Single mutations in a minibinder for CD209 antigen-like protein E

The target is CD209 antigen-like protein E from Clupeoidei, and the binder is a 63-residue minibinder.
Target sequence: MDLLATLNDSTKCGCRVCPEGWIHHRGKCYLFPSSKKNWEQSRDHCITLGGHLAIVNDKQEQDFLVAKSNQVSHWIGLNDLAVEGQWRWVDSSSLSDTKAVFWFDRSHLNGIDEPDNWKKEDPSGENCGCISFTGDWHDNSCKIMKKFVCETLATY
Starting binder, the first baseline: SEARRRFMARLVPQVLSVLKNPEPGDEESPRHIIRVLSKLKPVLKEDAAIIEEMIELARAKLQ
Structures and binding effects alike are computed inferences here, not laboratory observations.

1. Problem: L11 lies in the binder's helix 1. How does binding respond when this greasy leucine becomes a long, positively charged arginine, L11R?
Solution: L11R is predicted to impair binding severely, so the baseline stays as it is. L11 makes only marginal contact with the target's F133 and T134, while the model cannot place R11 with any confidence. A likely reason is that a charged side chain is poorly suited to a spot beside the aromatic F133.

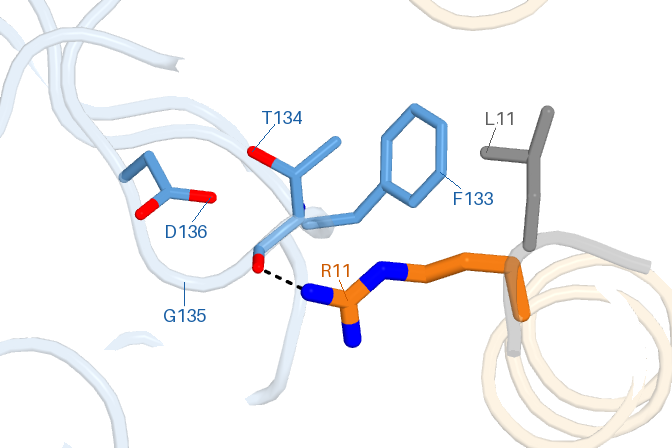
Close-up of L11R, with the old side chain in gray, the new one in orange and the target's residues, including F133 and T134, in blue. In every panel, a dashed line is a polar contact in that particular model; a bond that most other predictions lack is treated as absent in the text.

2. Problem: V43 is near the end of the binder's helix 2. What follows from exchanging this small greasy residue for a negatively charged one, V43E?
Solution: V43E is predicted to improve binding, and it is carried forward into the baseline. V43 only grazes the target's L109 and I112. E43 instead lies against the target's R106 and forms a salt bridge with it. The attraction between opposite charges may account for the gain, though the loss of an exposed greasy side chain could also contribute.

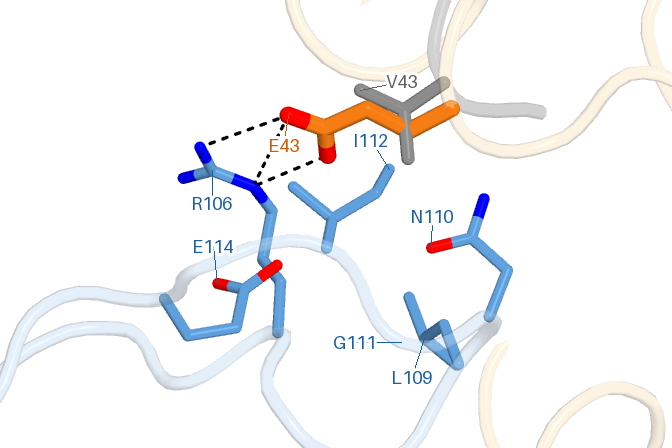
Close-up of V43E, with the target's R106, L109 and I112 among the residues drawn.

3. Problem: L40 is one helical turn before position 43. Does a larger, aromatic side chain serve better here, as in L40F?
Solution: No; L40F is predicted to impair binding, and the baseline is kept. L40 nestles against the target's F104 and R106, and F40 keeps both contacts while adding L109. Elsewhere, however, the binder's K39 and E43 lose their salt bridges with the target's E126 and R106, and L44 loses its contact with L109. The bulk of the ring may disturb its neighbors more than the added contact repays.

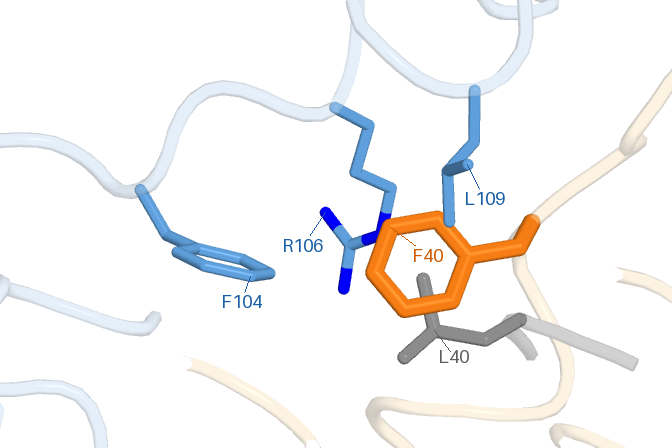
Close-up of L40F, with the target's F104, R106 and L109.

4. Problem: R4 sits near the start of the binder's helix 1. If the positive charge is kept but the side chain changes to lysine, R4K, what is the effect?
Solution: The R4K variant is predicted to impair binding, so it is not adopted. R4 has little contact with the target's L109, whereas K4 rests against it more fully. The charge is conserved and a contact is gained, so the contacts do not explain this result.

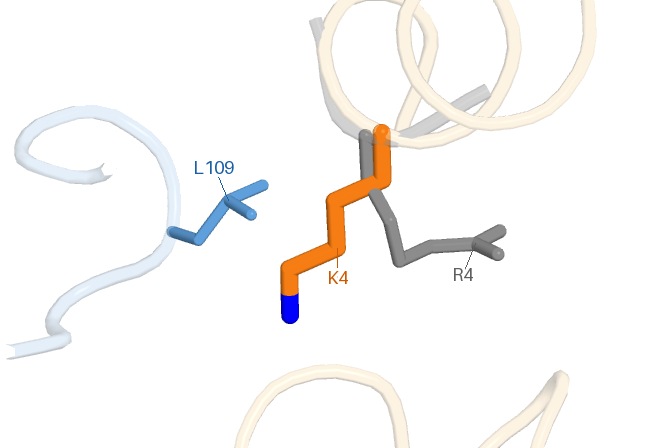
Close-up of R4K, with the target's L109.

5. Problem: What if the same position gives up its charge for a large aromatic ring, R4Y?
Solution: R4Y, too, is predicted to impair binding relative to the baseline, which remains unchanged. Y4 reaches the target's H108 and L109, where R4 had only slight contact with L109, and the binder's K41 gains a contact with N110. Against this, E43 loses its salt bridge with the target's R106, and L44 its contact with L109. One possible reading is that the bulky ring displaces nearby side chains.

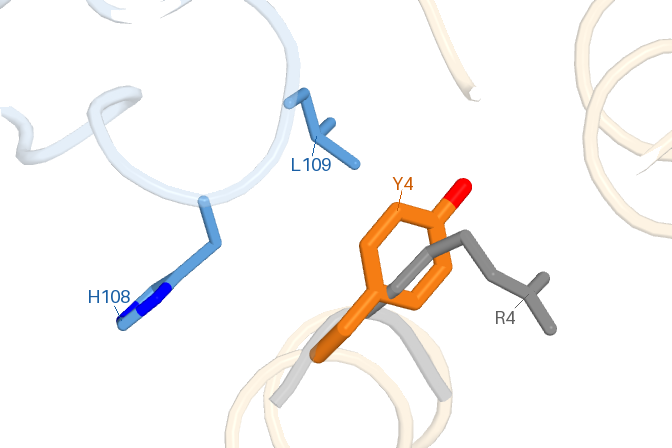
Close-up of R4Y, with the target's H108 and L109.

6. Problem: R35 is in the middle of the binder's helix 2. How much depends on its long, charged side chain, if R35A trims it to a methyl group?
Solution: A great deal, by this computation: R35A is predicted to impair binding severely, and the baseline is retained. In the baseline, R35 lies along the target's E126 and forms a salt bridge with it. The model finds no reliable placement for A35 against the target. Alanine has neither the length nor the charge to replace that attraction, which probably contributes to the loss.

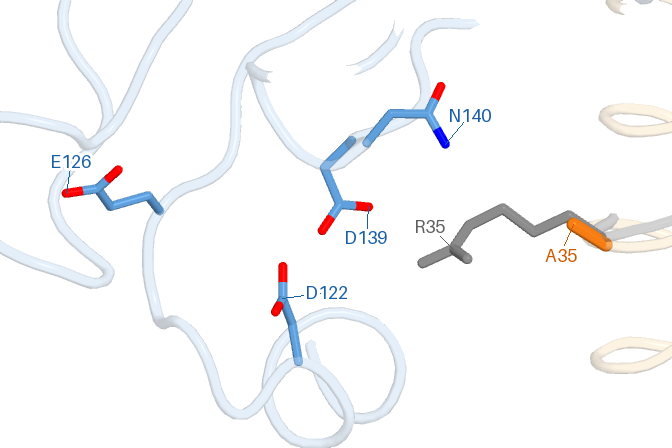
Close-up of R35A, with the target's D122, E126, D139 and N140.

7. Problem: H32 is in the first half of the binder's helix 2. What does a negatively charged glutamate do in its place, H32E?
Solution: H32E is predicted to improve binding, and it joins V43E in the baseline. H32 contacts the target's S73, S132, F133 and H138, with hydrogen bonds to S132 and N140. E32 gives up H138 and N140 but keeps F133 and the hydrogen bond to S132, and it adds a hydrogen bond to S73 and a salt bridge with K146. The new pairing of opposite charges with K146 is a reasonable explanation.

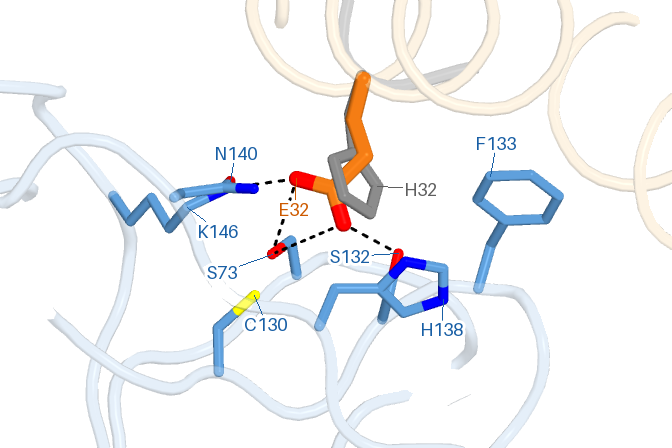
Close-up of H32E, with target residues including S73, S132, F133, H138, N140 and K146.

8. Problem: Position 43 now holds glutamate. What changes if its side chain is removed altogether, E43G?
Solution: E43G is predicted to leave binding about the same, so the baseline keeps E43. The contact and salt bridge with the target's R106 disappear, and G43 has only a faint contact with L109. Meanwhile the binder's R4 settles against L109, and R35 gains a salt bridge with the target's E121. These new contacts may offset the loss; in any case, the R106 salt bridge does not look indispensable.

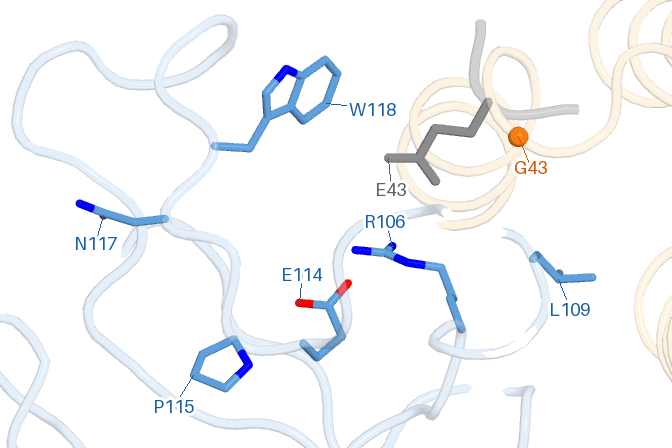
Close-up of E43G, with the target's R106 and L109 among the residues drawn.

9. Problem: At position 11 of helix 1, what is the result of exchanging leucine for another greasy side chain of similar size, L11I?
Solution: The L11I variant is predicted to bind about as well as the baseline, which is left alone. L11 has slight contact with the target's F133 and T134; I11 lies against F104 instead. The binder's F7 gains H108 and R10 gains a salt bridge with D136, while K39 loses its salt bridge with E126. Since greasy character and size are both largely preserved, a small effect is unsurprising.

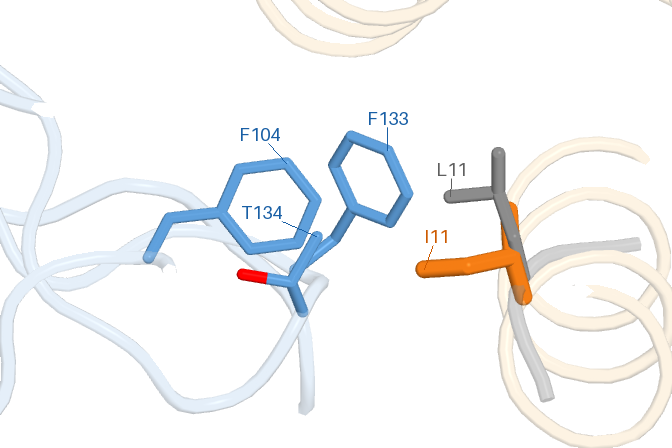
Close-up of L11I, with the target's F104, F133 and T134.

10. Problem: Can position 35 do without its charge if the side chain stays fairly long and polar, as in R35Q?
Solution: R35Q is predicted to impair binding, and the baseline stands. In the current baseline, R35 lies near the target's K146, a pairing of like charges, so removing the charge might have been expected to help. Q35 has only a slight contact with N140, and the binder's K39 loses its salt bridge with E126. The contacts do not fully explain the outcome.

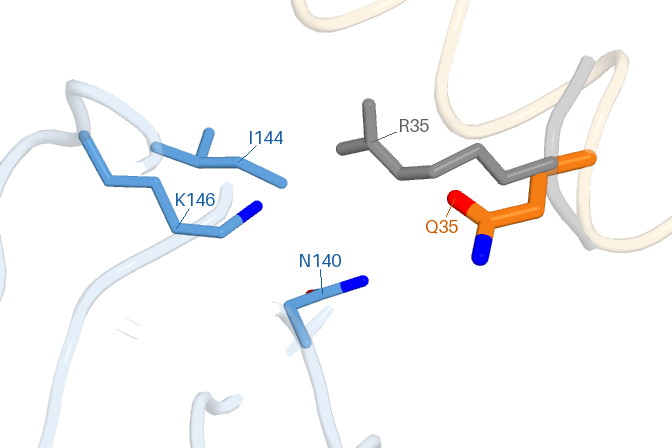
Close-up of R35Q, with the target's N140, I144 and K146.

11. Problem: K39 is also in helix 2. Does it matter which positively charged residue stands there, K39R?
Solution: Apparently little: K39R is predicted to leave binding essentially unchanged, and the baseline keeps lysine. K39 forms a salt bridge with the target's E126, whereas R39 settles into no lasting contact. The retained positive charge may still suit this acidic neighborhood, even without a defined partner.

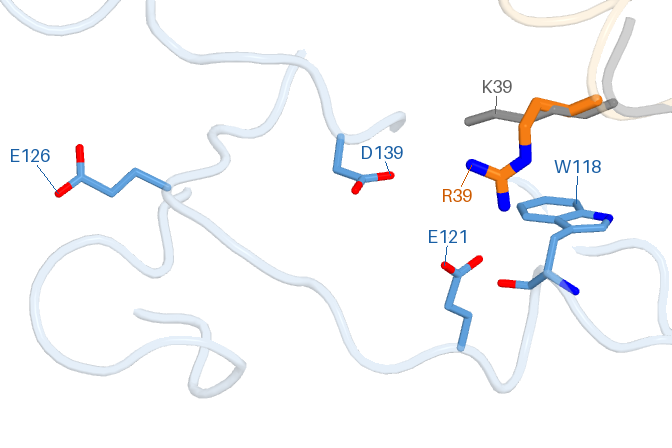
Close-up of K39R, with the target's W118, E121, E126 and D139.

12. Problem: E28 lies at the beginning of the binder's helix 2. What happens when its negative charge is replaced by a large aromatic side chain with a hydroxyl, E28Y?
Solution: E28Y is predicted to impair binding severely, leaving the baseline as before. E28 touches the target's I144 and K146 and forms a salt bridge with K146. Y28 touches both and S73 as well, with hydrogen bonds to N140 and K146, but it has no charge to pair with the lysine. The binder's K39 also loses its salt bridge with E126. Losing the negative charge beside K146 is the likeliest cause, since the count of contacts alone would suggest otherwise.

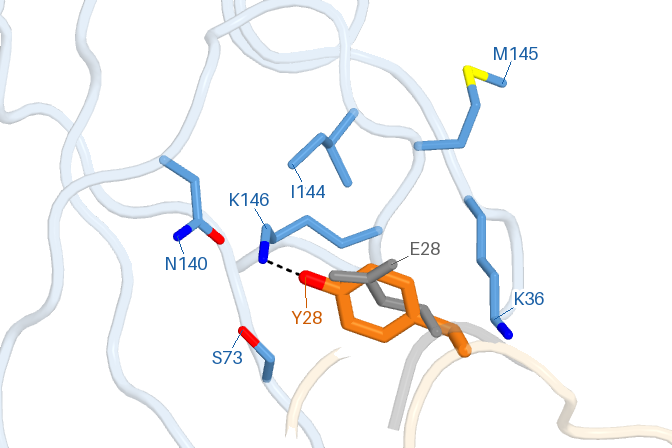
Close-up of E28Y, with the target's S73, N140, I144 and K146 among the residues drawn.

13. Problem: F7 is in the binder's helix 1. What is the consequence of putting a compact proline where the aromatic ring was, F7P?
Solution: F7P is predicted to impair binding, so phenylalanine stays in the baseline. F7 rests against the target's F104 and L109; P7 keeps L109 and adds H108 but loses F104. Nearby, the binder's M8 and L11 gain contacts with L109 and F133, while L40 loses F104, E43 its salt bridge with R106, and L44 its contact with L109. K39 also comes close to the like-charged R106. Loss of the large aromatic surface next to F104 may be part of the reason.

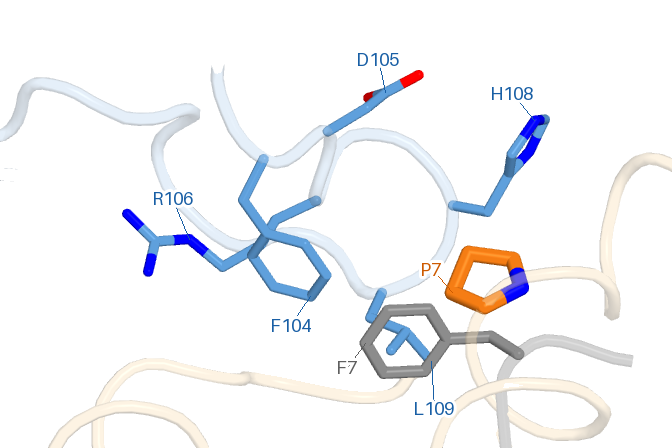
Close-up of F7P, with the target's F104, R106, H108 and L109 among the residues drawn.

14. Problem: Q14 sits mid-way along helix 1. Would a greasy side chain do as well as this polar one, Q14I?
Solution: Q14I is predicted to impair binding, and the baseline is unchanged. Q14 touches the target's F133 and T134, its side chain hydrogen-bonds to the backbone of T134, and its own backbone hydrogen-bonds to Q71. I14 retains only F133. The binder's V18 also loses F133, and K39 its salt bridge with E126. Isoleucine's side chain cannot form hydrogen bonds, which plausibly explains some of the loss.

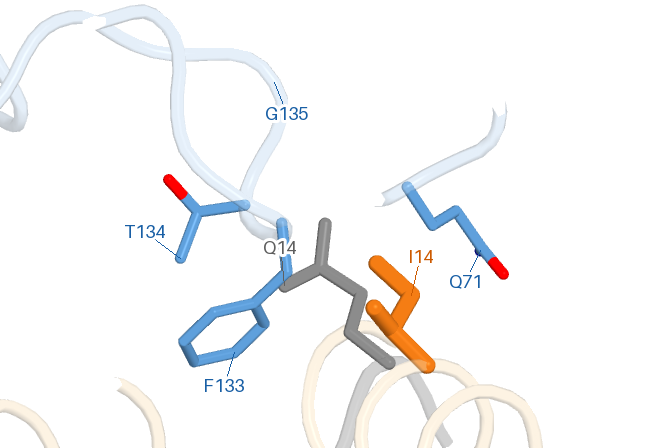
Close-up of Q14I, with the target's Q71, F133 and T134 among the residues drawn.

15. Problem: Back at position 4, how does a greasy, branched side chain compare with arginine, R4I?
Solution: R4I is predicted to have little effect on binding, so R4 remains in the baseline. I4 lies against the target's L109, which R4 only brushes, while the binder's K39 loses its salt bridge with E126. A greasy contact with leucine is chemically sensible, but here it brings no clear predicted gain.

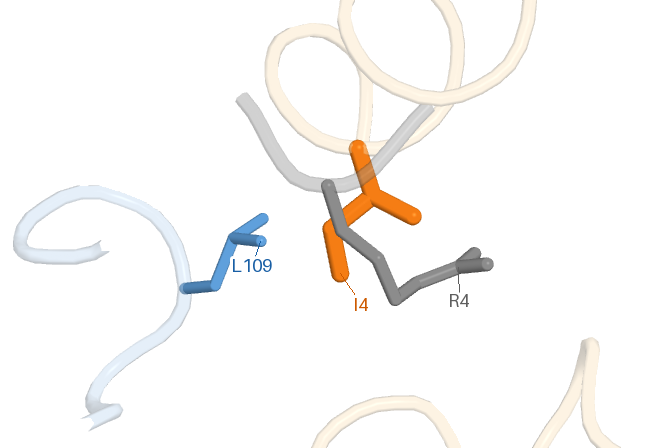
Close-up of R4I, with the target's L109.

16. Problem: What if position 39 exchanges its positive charge for an aromatic ring, K39F?
Solution: The K39F variant is predicted to impair binding and is set aside. K39's salt bridge with the target's E126 is lost, and F39 lies against W118 and E121 instead. An uncharged ring offers no attraction to the acidic residues here, which may outweigh its contact with the aromatic W118.

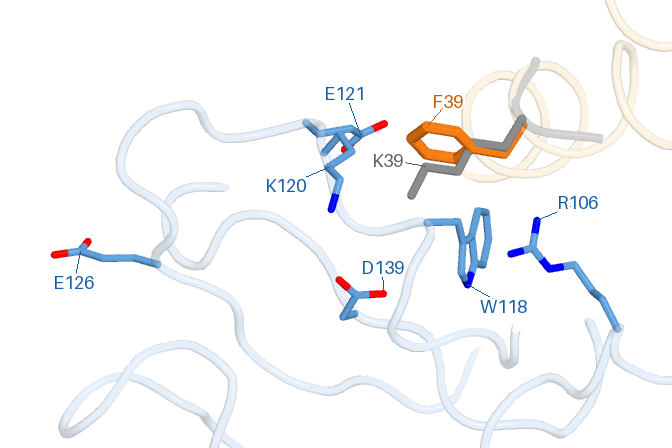
Close-up of K39F, with the target's W118, E121 and E126 among the residues drawn.

17. Problem: S17 lies towards the end of helix 1. How much does its hydroxyl contribute, if S17A removes it?
Solution: Very little, it seems: S17A is predicted to leave binding about the same, and the baseline keeps serine. S17 hydrogen-bonds to the target's Q71, while A17 has only slight contact with that residue. This polar contact is probably worth little on its own.

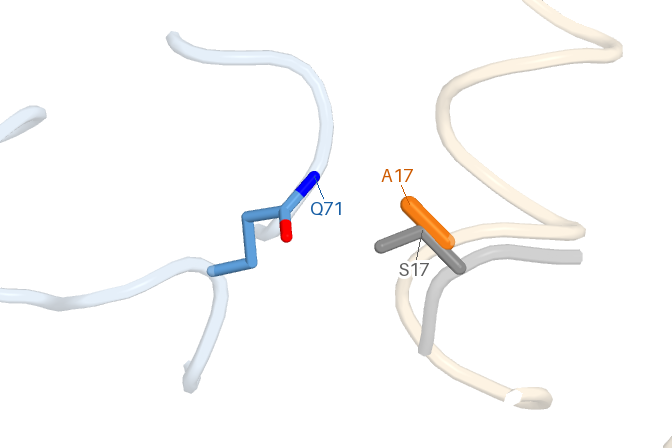
Close-up of S17A, with the target's Q71.

18. Problem: D26 is in the loop between helices 1 and 2. What does a long, uncharged methionine do there, D26M?
Solution: D26M is predicted to impair binding severely, so aspartate is retained. D26 forms a salt bridge with the target's K36; M26 loses it and lies against V72. The greasy contact apparently does not make up for the missing negative charge opposite lysine.

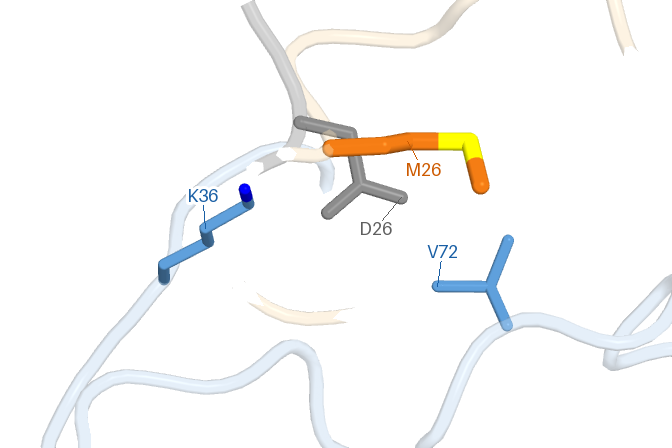
Close-up of D26M, with the target's K36 and V72.

19. Problem: A3 is near the start of helix 1. Does a long, positively charged side chain find anything useful there, A3K?
Solution: A3K is predicted to make no real difference to binding, and the baseline is kept. Both A3 and K3 have only slight contact with the target's H108 and L109, though the binder's K39 loses its salt bridge with E126. With so little change at position 3 itself, a small effect is understandable.

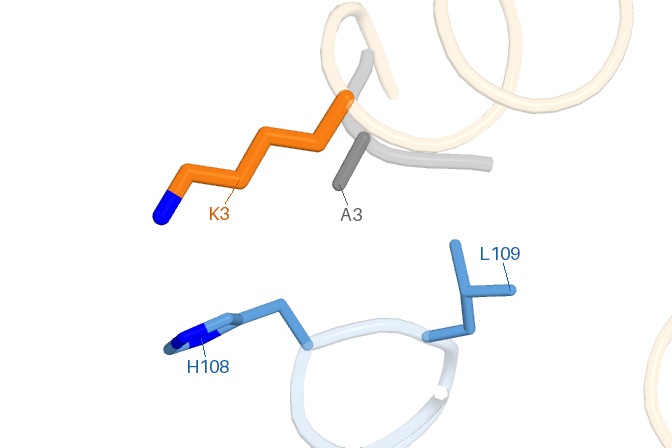
Close-up of A3K, with the target's H108 and L109.

The best design is therefore the baseline carrying V43E/H32E, predicted to bind far better than the starting binder.
Final binder: SEARRRFMARLVPQVLSVLKNPEPGDEESPREIIRVLSKLKPELKEDAAIIEEMIELARAKLQ

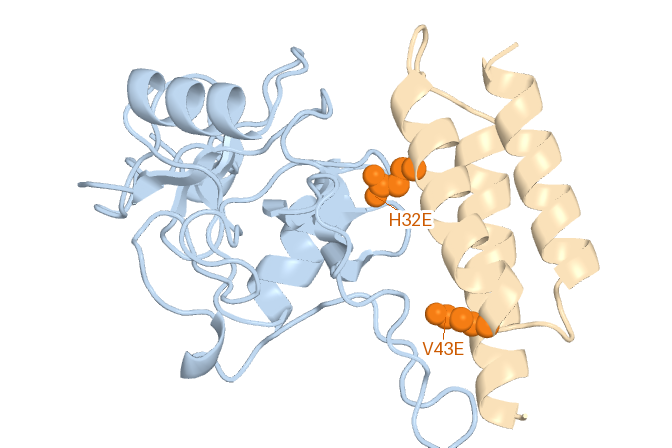
The whole final complex, with the target in pale blue, the binder in pale orange, and the side chains that differ from the start as orange spheres.

What this target wants, as far as the predictions go, is negative charge opposite its lysines. E28 and E32 both face K146, and D26 faces K36. Losing the charge at 26 or 28 is predicted to be very costly, even when the replacement finds other contacts, while gaining it at 32 is predicted to help.

Along helix 1, the predictions favor a greasy residue of leucine's size at 11 and a side chain able to hydrogen-bond at 14. They also favor F7 over proline, though proline fits poorly within a helix, so that variant does not prove the ring essential. In helix 2, leucine is preferred to phenylalanine at 40. Position 39 tolerates either positively charged residue but not phenylalanine, and its salt bridge with E126 seems dispensable. Arginine is favored at 35 over alanine or glutamine, for reasons the contacts only partly reveal.

At 43, glutamate is predicted to beat valine, yet glycine does about as well as glutamate once H32E is present, so avoiding valine may matter as much as reaching R106. Positions 3 and 17 appear permissive to the mutations tried. Position 4 accepts isoleucine but not lysine or tyrosine, with no simple rule behind it. The main things to avoid are charge at 11, loss of negative charge near K36 and K146, and the assumption that more contacts mean stronger predicted binding.